Q: The target is the urease accessory protein UreD from Bacillales: MSDWTGILELDAQKNQYGKTITKNVFFQGAFKVMRPVYHNRSNQPCYYLLNPGGGYLDGDTYRMRITVGEQAMVTLTTQSATKVYRTPTKHAYQEAEIFLQVGSHLQYLPDPLIAYKGASYYQKTIFRMDKGASLLYTDILTPGWSPDGEAFSYDSIRLKTEVYLENELIVFDHIHLNPHEKPMDSIGVMEGYTHLGSFLIVSEQSDVELEEKLVEVINDQSGKFKVGISQLAKAGLSIRVMANTTQLIERIFADCHSLVNKEWFGTEPNPLRKY

The starting design is a 69-residue minibinder: MIKKLSKEQAVEAFLFGKDPDDGDDKYVVLIDKNGDFYVSDDIDEVNEDDIISVSFVNNGNSRYRFIEK

In silico complex, binder last:
Amino acid sequence: MSDWTGILELDAQKNQYGKTITKNVFFQGAFKVMRPVYHNRSNQPCYYLLNPGGGYLDGDTYRMRITVGEQAMVTLTTQSATKVYRTPTKHAYQEAEIFLQVGSHLQYLPDPLIAYKGASYYQKTIFRMDKGASLLYTDILTPGWSPDGEAFSYDSIRLKTEVYLENELIVFDHIHLNPHEKPMDSIGVMEGYTHLGSFLIVSEQSDVELEEKLVEVINDQSGKFKVGISQLAKAGLSIRVMANTTQLIERIFADCHSLVNKEWFGTEPNPLRKY
Amino acid sequence: MIKKLSKEQAVEAFLFGKDPDDGDDKYVVLIDKNGDFYVSDDIDEVNEDDIISVSFVNNGNSRYRFIEK
Repeated sequence: MSDWTGILELDAQKNQYGKTITKNVFFQGAFKVMRPVYHNRSNQPCYYLLNPGGGYLDGDTYRMRITVGEQAMVTLTTQSATKVYRTPTKHAYQEAEIFLQVGSHLQYLPDPLIAYKGASYYQKTIFRMDKGASLLYTDILTPGWSPDGEAFSYDSIRLKTEVYLENELIVFDHIHLNPHEKPMDSIGVMEGYTHLGSFLIVSEQSDVELEEKLVEVINDQSGKFKVGISQLAKAGLSIRVMANTTQLIERIFADCHSLVNKEWFGTEPNPLRKY
Repeated sequence: MIKKLSKEQAVEAFLFGKDPDDGDDKYVVLIDKNGDFYVSDDIDEVNEDDIISVSFVNNGNSRYRFIEK
């Protein structure tokens, strides 16, 4: 029998006045969501996820199920970086299944992942998108943390992301980093970079012109980084960044996010106020 | 099918989610214990412990852009 350390279920729906509201929320254990914030008087809630214990521990298991209703618009983020502490007996595990109903929009913008020395972490995220739904999803993987400052001191990071659009798989992204058993900074894996960022942009409005504008935005950035941009099987773009700081990746993603919001909605993104 | 990759091919597959052979199949990039890179077009035959990969389904077109600063 599965013994979840934390469970979160969230159902956000658009009401008759055009405001997205919480229709149902359930959480149990060490996985919670704050009351939504409506930045700048918008009709779009920003939900902040939090772990009351301040991080993921040995054997912790978290389950998240989120529904964004028809034409509803939601921002989902975290209150702070996801920290995974050492796991001497069993991987920490998180799974998320996120349903985007017809014409809905989700911006899922968590803070970076920080795996401590000796940590093993497995994360599985599935987005199931109906017709006309759109998704902006970012994540940032850091080199982790150790008392002596050594990068890649964690035992294992496994990140699985899948996106289905109208039941067709369009993103299949599996990353597994195991520094003690496979070289991280040699041959090709991280290429001497320490930070990995991913930005999925999924919408019927994703086209060659958007891609070209994103390339311009990224080319205007200063600093040392590598970026790959590719078309998805349909209806989107994938951006992957290698860099040496979280701040550089966040700046690149913030500028890309601003461009996409202008193109899709004619507005700037609402700021994410973090404490 | 499992095919060994050069370092350059592995980096492109990882960064772009690109099939190294310009195909439109799903693929998975692997690294073995010796640090050698491979690609497989059959995710069901791949050991998850060997995966460092990105795979994307492409409808017959590979479109990508690379930027290095």

How does it sit on the target?

A: It has no reliable placement. All structures and outcomes here are computed rather than measured, with effects on binding inferred from modelled complexes. Edits are always in the binder, and residues numbered above 69 are the target's.

Q: What do I43E, in a loop, and S53E, in strand 4, do?

A: Neither old residue has contacts to go by. The variant ranks worse and is still not reliably placed, so no structural explanation is available. The start remains the parent sequence.

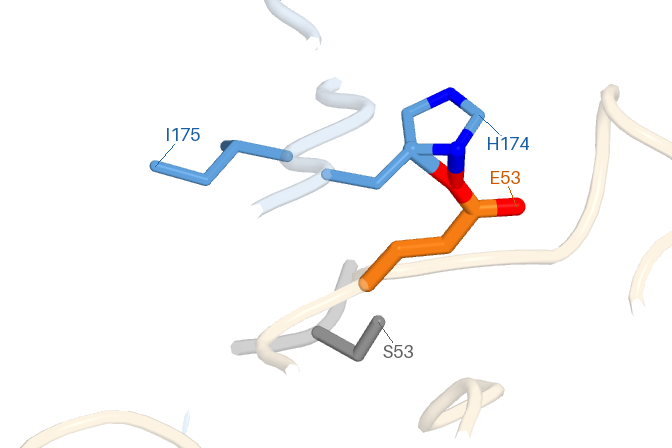
S53E near target H174 and I175, with the old side chain gray, the new one orange and target residues blue. The close-ups each come from a single predicted structure, whose polar contacts are dashed; the description keeps to bonds found in a majority of the models.

Q: And F66L with E68D, both in strand 5?

A: Again the old contacts are unknown. This variant ranks far better and becomes the parent sequence. It takes a defined pose, with L66 and D68 against target K226 and D68 forming a salt bridge to it. The shorter acid may suit that lysine, but neither edit is tested alone.

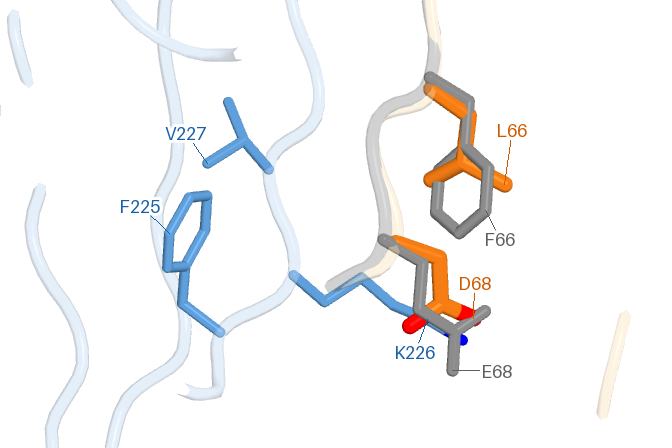
E68D and F66L beside target F225, K226 and V227.

Q: What about L30M, I52T and D68E?

A: L30, in strand 2, grazes target V189. I52, in strand 4, rests on V189 and pairs its backbone with H176, while D68 holds K226. The variant underperforms badly in silico and is dropped. It has no dependable pose, perhaps because threonine is too polar for V189 or glutamate fits K226 poorly.

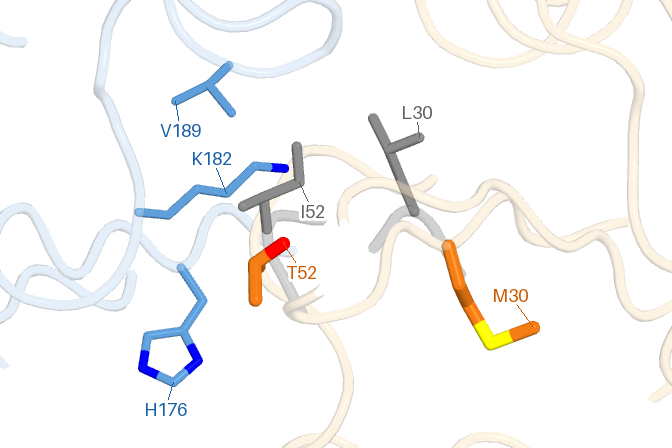
I52T and L30M near target H176, K182 and V189.

Q: How do K7S and I31L fare?

A: K7, in helix 1, brushes target G188, and I31, in strand 2, has no consistent partner. The pair is predicted to weaken binding greatly, so the parent sequence stands. S7 meets target I187, L31 meets K182, and binder D50 gains a salt bridge to K182. However, binder V11 and F14 leave V189, suggesting that the new contacts cannot replace the helix's hydrophobic seat.

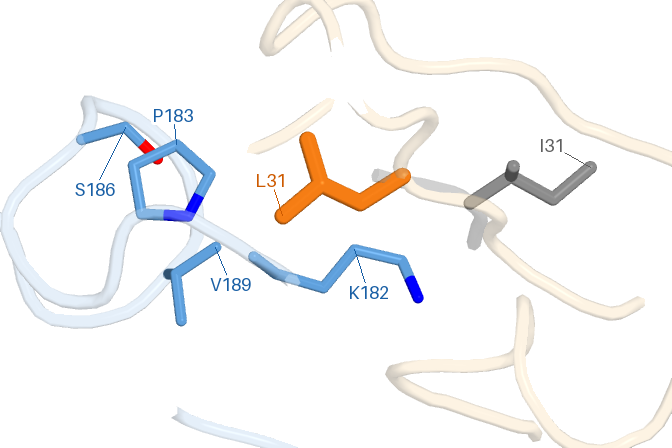
I31L with target K182, P183, S186 and V189.

Q: What happens with F16L and F56M?

A: F16, in helix 1, lies across target G228, I229 and S230. F56, in strand 4, touches F172 and pairs with its backbone. The variant outperforms the parent sequence in silico and replaces it. L16 stays on G228 and hydrogen-bonds through its backbone to S230. M56 keeps the F172 contacts and also reaches L169, I170 and V171, while binder S55 gains a hydrogen bond to D173. Flexible methionine may follow this hydrophobic strand better than a rigid ring, though either edit could be responsible. Some contacts go, including L66 on K226.

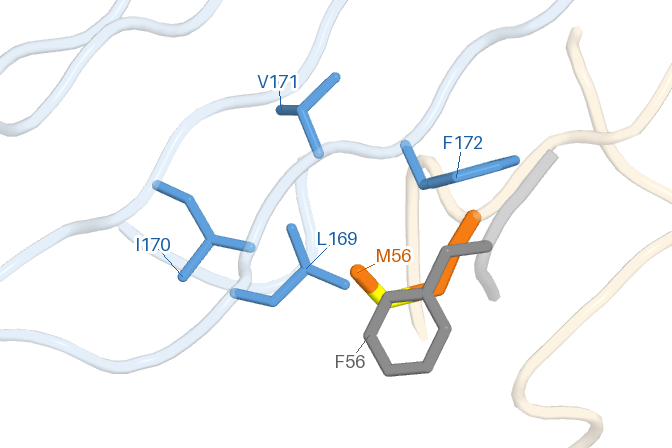
F56M along target L169, I170, V171 and F172.

Q: What of V54I and N58R?

A: V54, in strand 4, touches target F172 and pairs with the H174 backbone, and loop residue N58 leans on L232. The variant ranks about the same and is not kept. I54 adds packing against H174, while R58 spans Q231 to A233 and hydrogen-bonds to the L232 backbone. These extra contacts bring no evident benefit.

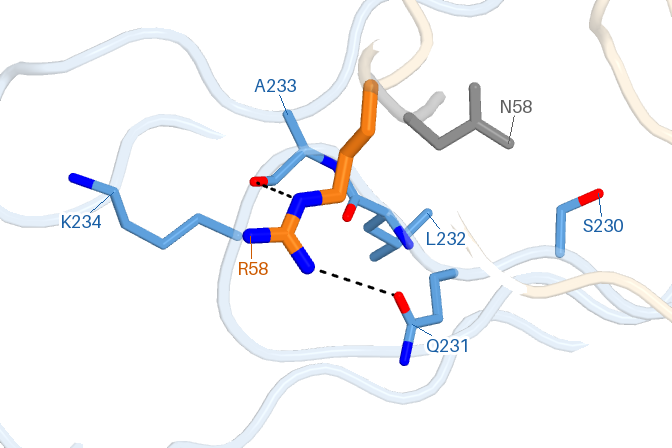
N58R beside target S230 through K234.

Q: And R63V together with I67T?

A: Loop residue R63 forms salt bridges with target E211 and E212 and a backbone bond with Q231. I67, in strand 5, nestles against V215, I218 and N219 and pairs with V227. The variant ranks worse and is set aside. V63 now pairs with I229 and T67 with F225, and the D68 bridge to K226 disappears. The strand appears to slip along the target, plausibly because charged and hydrophobic anchors are removed together.

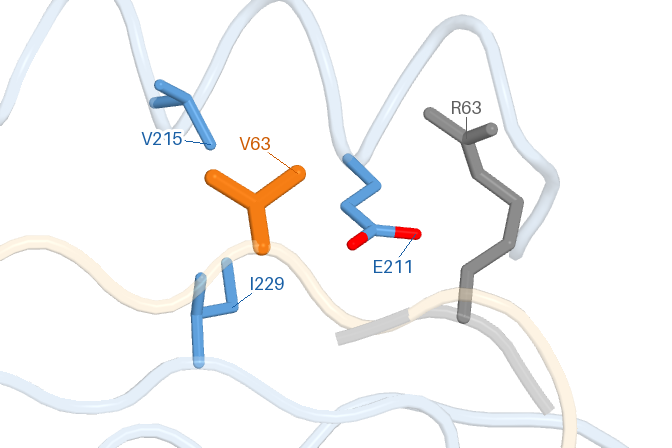
R63V near target E211, V215 and I229, with the old binder laid onto the new pose.

Q: Where do F14I and S53E lead?

A: F14, in helix 1, sits among target I175, V189 and L196, and S53 only skims H174 and I175. Binding is predicted to weaken sharply, and neither edit stays. I14 retains a backbone hydrogen bond to R240 but loses the hydrophobic packing, while E53 pairs with the H176 backbone. Isoleucine probably cannot fill the ring's space, although S53E may contribute too.

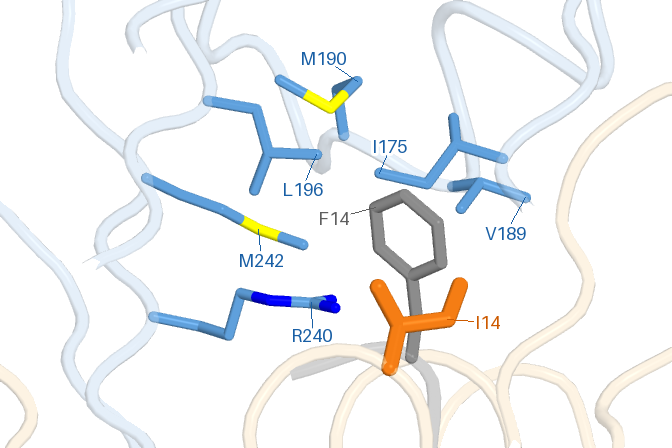
F14I among target I175, V189, L196 and R240.

Q: What about A10P, E48G and I51V?

A: A10, in helix 1, lightly touches target V189. Of the loop residues, E48 forms a salt bridge with R158 and I51 grazes H176. This variant ranks far worse and is discarded. No reliable pose remains. Proline may disrupt the helix and glycine cannot make the salt bridge, but their effects are not separable.

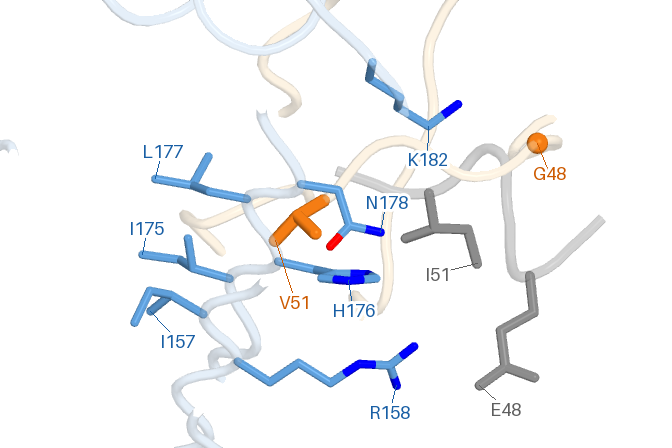
I51V and E48G near target R158 and H176, with the variant laid onto the parent sequence's pose.

Q: How does D49H with S55A compare?

A: The backbone of loop residue D49 hydrogen-bonds to target K182, and S55, in strand 4, bonds to D173. The variant underperforms by a wide margin in silico, leaving the parent sequence in place. H49 has no lasting contact, and A55 touches F172 and pairs with the D173 backbone. The E48 bridge to R158 goes, as does F14's contact with I175. Losing the serine hydroxyl or altering the loop may shift the wider interface.

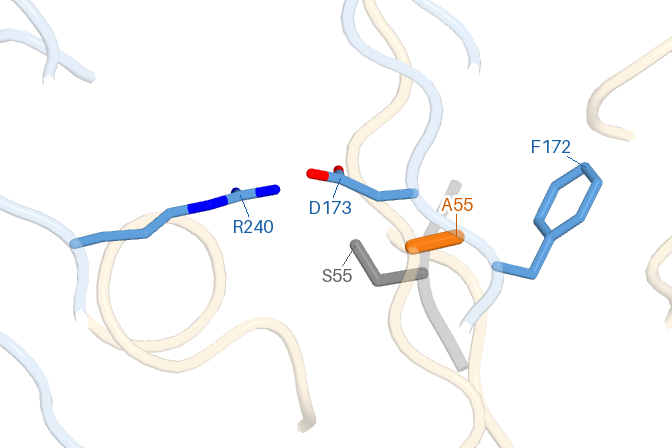
S55A with target F172, D173 and R240.

Q: What do the loop edits V57Y, N61G and S62G do?

A: V57 makes a backbone bond with target A233, while N61 and S62 have no regular partners. The edits are predicted to strengthen binding, and this becomes the parent sequence. Y57 keeps that bond, lies against V171, S230, L232 and S238, and hydrogen-bonds to S238. G61 stays free, G62 brushes Q231, and binder N59 gains contacts with Q231 and A233, though R63 loses its E212 bridge. Tyrosine's ring and hydroxyl seem suited to this partly polar patch, and the glycines may also help the loop turn.

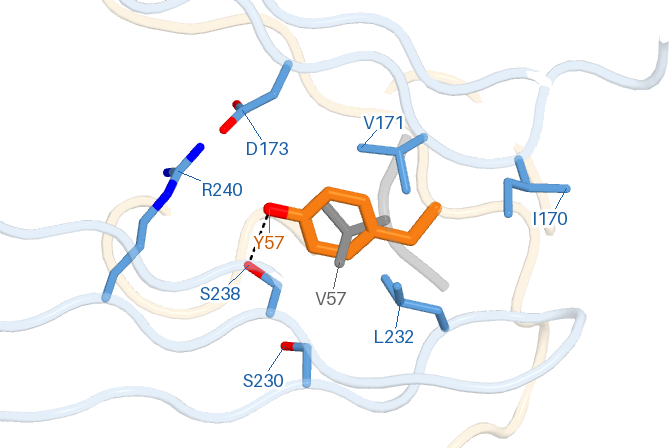
V57Y among target V171, S230, L232 and S238.

Q: And K7I with L15N, in helix 1?

A: K7 skims target G188 and E191, while L15 fits against K226, V227, R240 and M242. The variant ranks far worse and is not adopted. Its placement becomes uncertain. Asparagine probably suits neither the hydrophobic residues there nor the nonpolar stems of K226 and R240, though K7I may share responsibility.

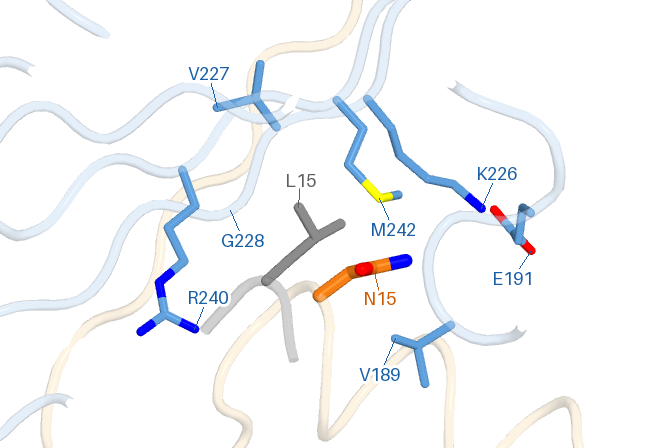
L15N near target K226, V227, R240 and M242, with the variant laid onto the parent sequence's pose.

Q: What about L15K with Y64F?

A: L15 occupies that same patch, and Y64, in strand 5, just reaches target I229 and S230. This variant greatly underperforms in silico, so the parent sequence stays. Again there is no trustworthy pose. A lysine beside K226 and R240 would likely be repelled, though the lost tyrosine hydroxyl could also matter.

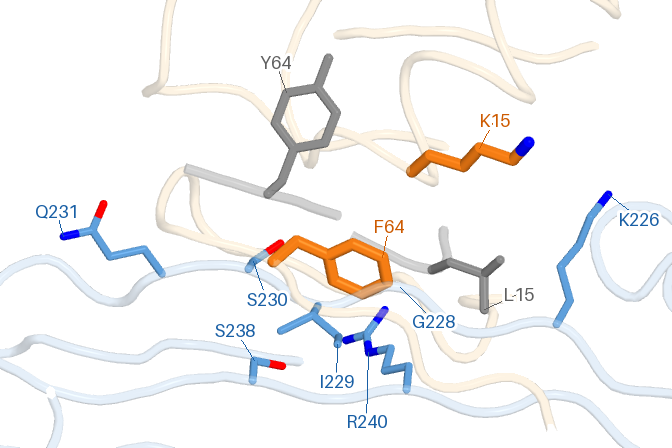
L15K and Y64F near target K226, I229, S230 and R240, with the variant laid onto the parent sequence's pose.

Q: How do I52L, N58R and G60K fare?

A: I52 contacts target V189 and the H176 backbone, N58 now rests on A233, and loop residue G60 has no steady partner. Predicted binding is essentially unchanged, and the edits are not carried forward. L52 preserves both contacts, suggesting that a similar hydrophobic side chain can serve. K60 stays free. R58 pairs with the Q231 backbone as binder N59 lets go of Q231, so gains and losses may cancel.

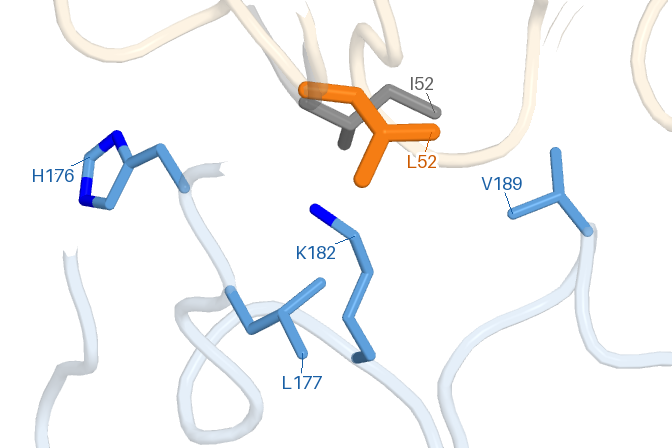
I52L beside target H176, L177, K182 and V189.

Q: What happens with V54L and R63H?

A: V54 still meets target F172 and H174. R63 touches V208, hydrogen-bonds with Q231 and forms a salt bridge with E211. The variant ranks worse and is dropped. L54 keeps valine's contacts, and H63 stays on V208 and Q231 but lacks the salt bridge. The shorter, mostly neutral histidine is a plausible cause, although binder Y57 also loses V171.

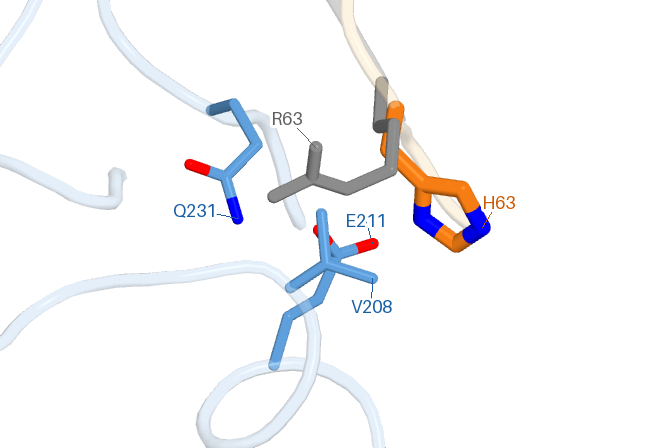
R63H with target V208, E211 and Q231.

Q: Which design is best overall?

A: The one carrying F16L, F56M, V57Y, N61G, S62G, F66L and E68D ranks far better than the start and has a confidently predicted interface. Its sequence is: MIKKLSKEQAVEAFLLGKDPDDGDDKYVVLIDKNGDFYVSDDIDEVNEDDIISVSMYNNGGGRYRLIDK

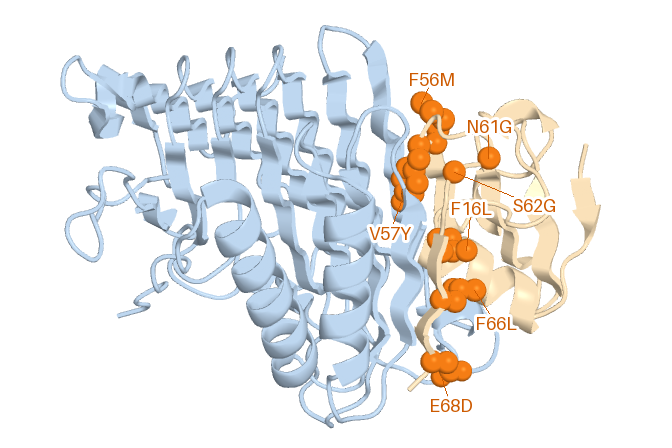
The whole final complex, with the target pale blue, the binder pale orange and side chains that differ from the start as orange spheres.

Q: What does this target want from a binder?

A: The predictions favor backbone pairing along two target stretches: binder strand 4 with F172 to H176, and strand 5 and its flanking loops with F225 to A233. Side-chain preferences are inferred, since the edits come in groups.

Favored hydrophobic contacts are an aromatic at binder position 14 against I175, V189 and L196, leucine at 15 against V227 and M242, and isoleucine or leucine at 52 on V189. Methionine suits 56 by L169 and F172, tyrosine suits 57 by V171 and S238, and isoleucine suits 67 by I218. Around these, the models favor acids at 48 and 68 facing R158 and K226, arginines at 63 and 65 facing E211, and serine at 55 near D173.

They disfavor polar residues at 15, 52 or 67, glutamate at 53, a smaller side chain at 14, proline in helix 1, and removing the charge at 48 or 63.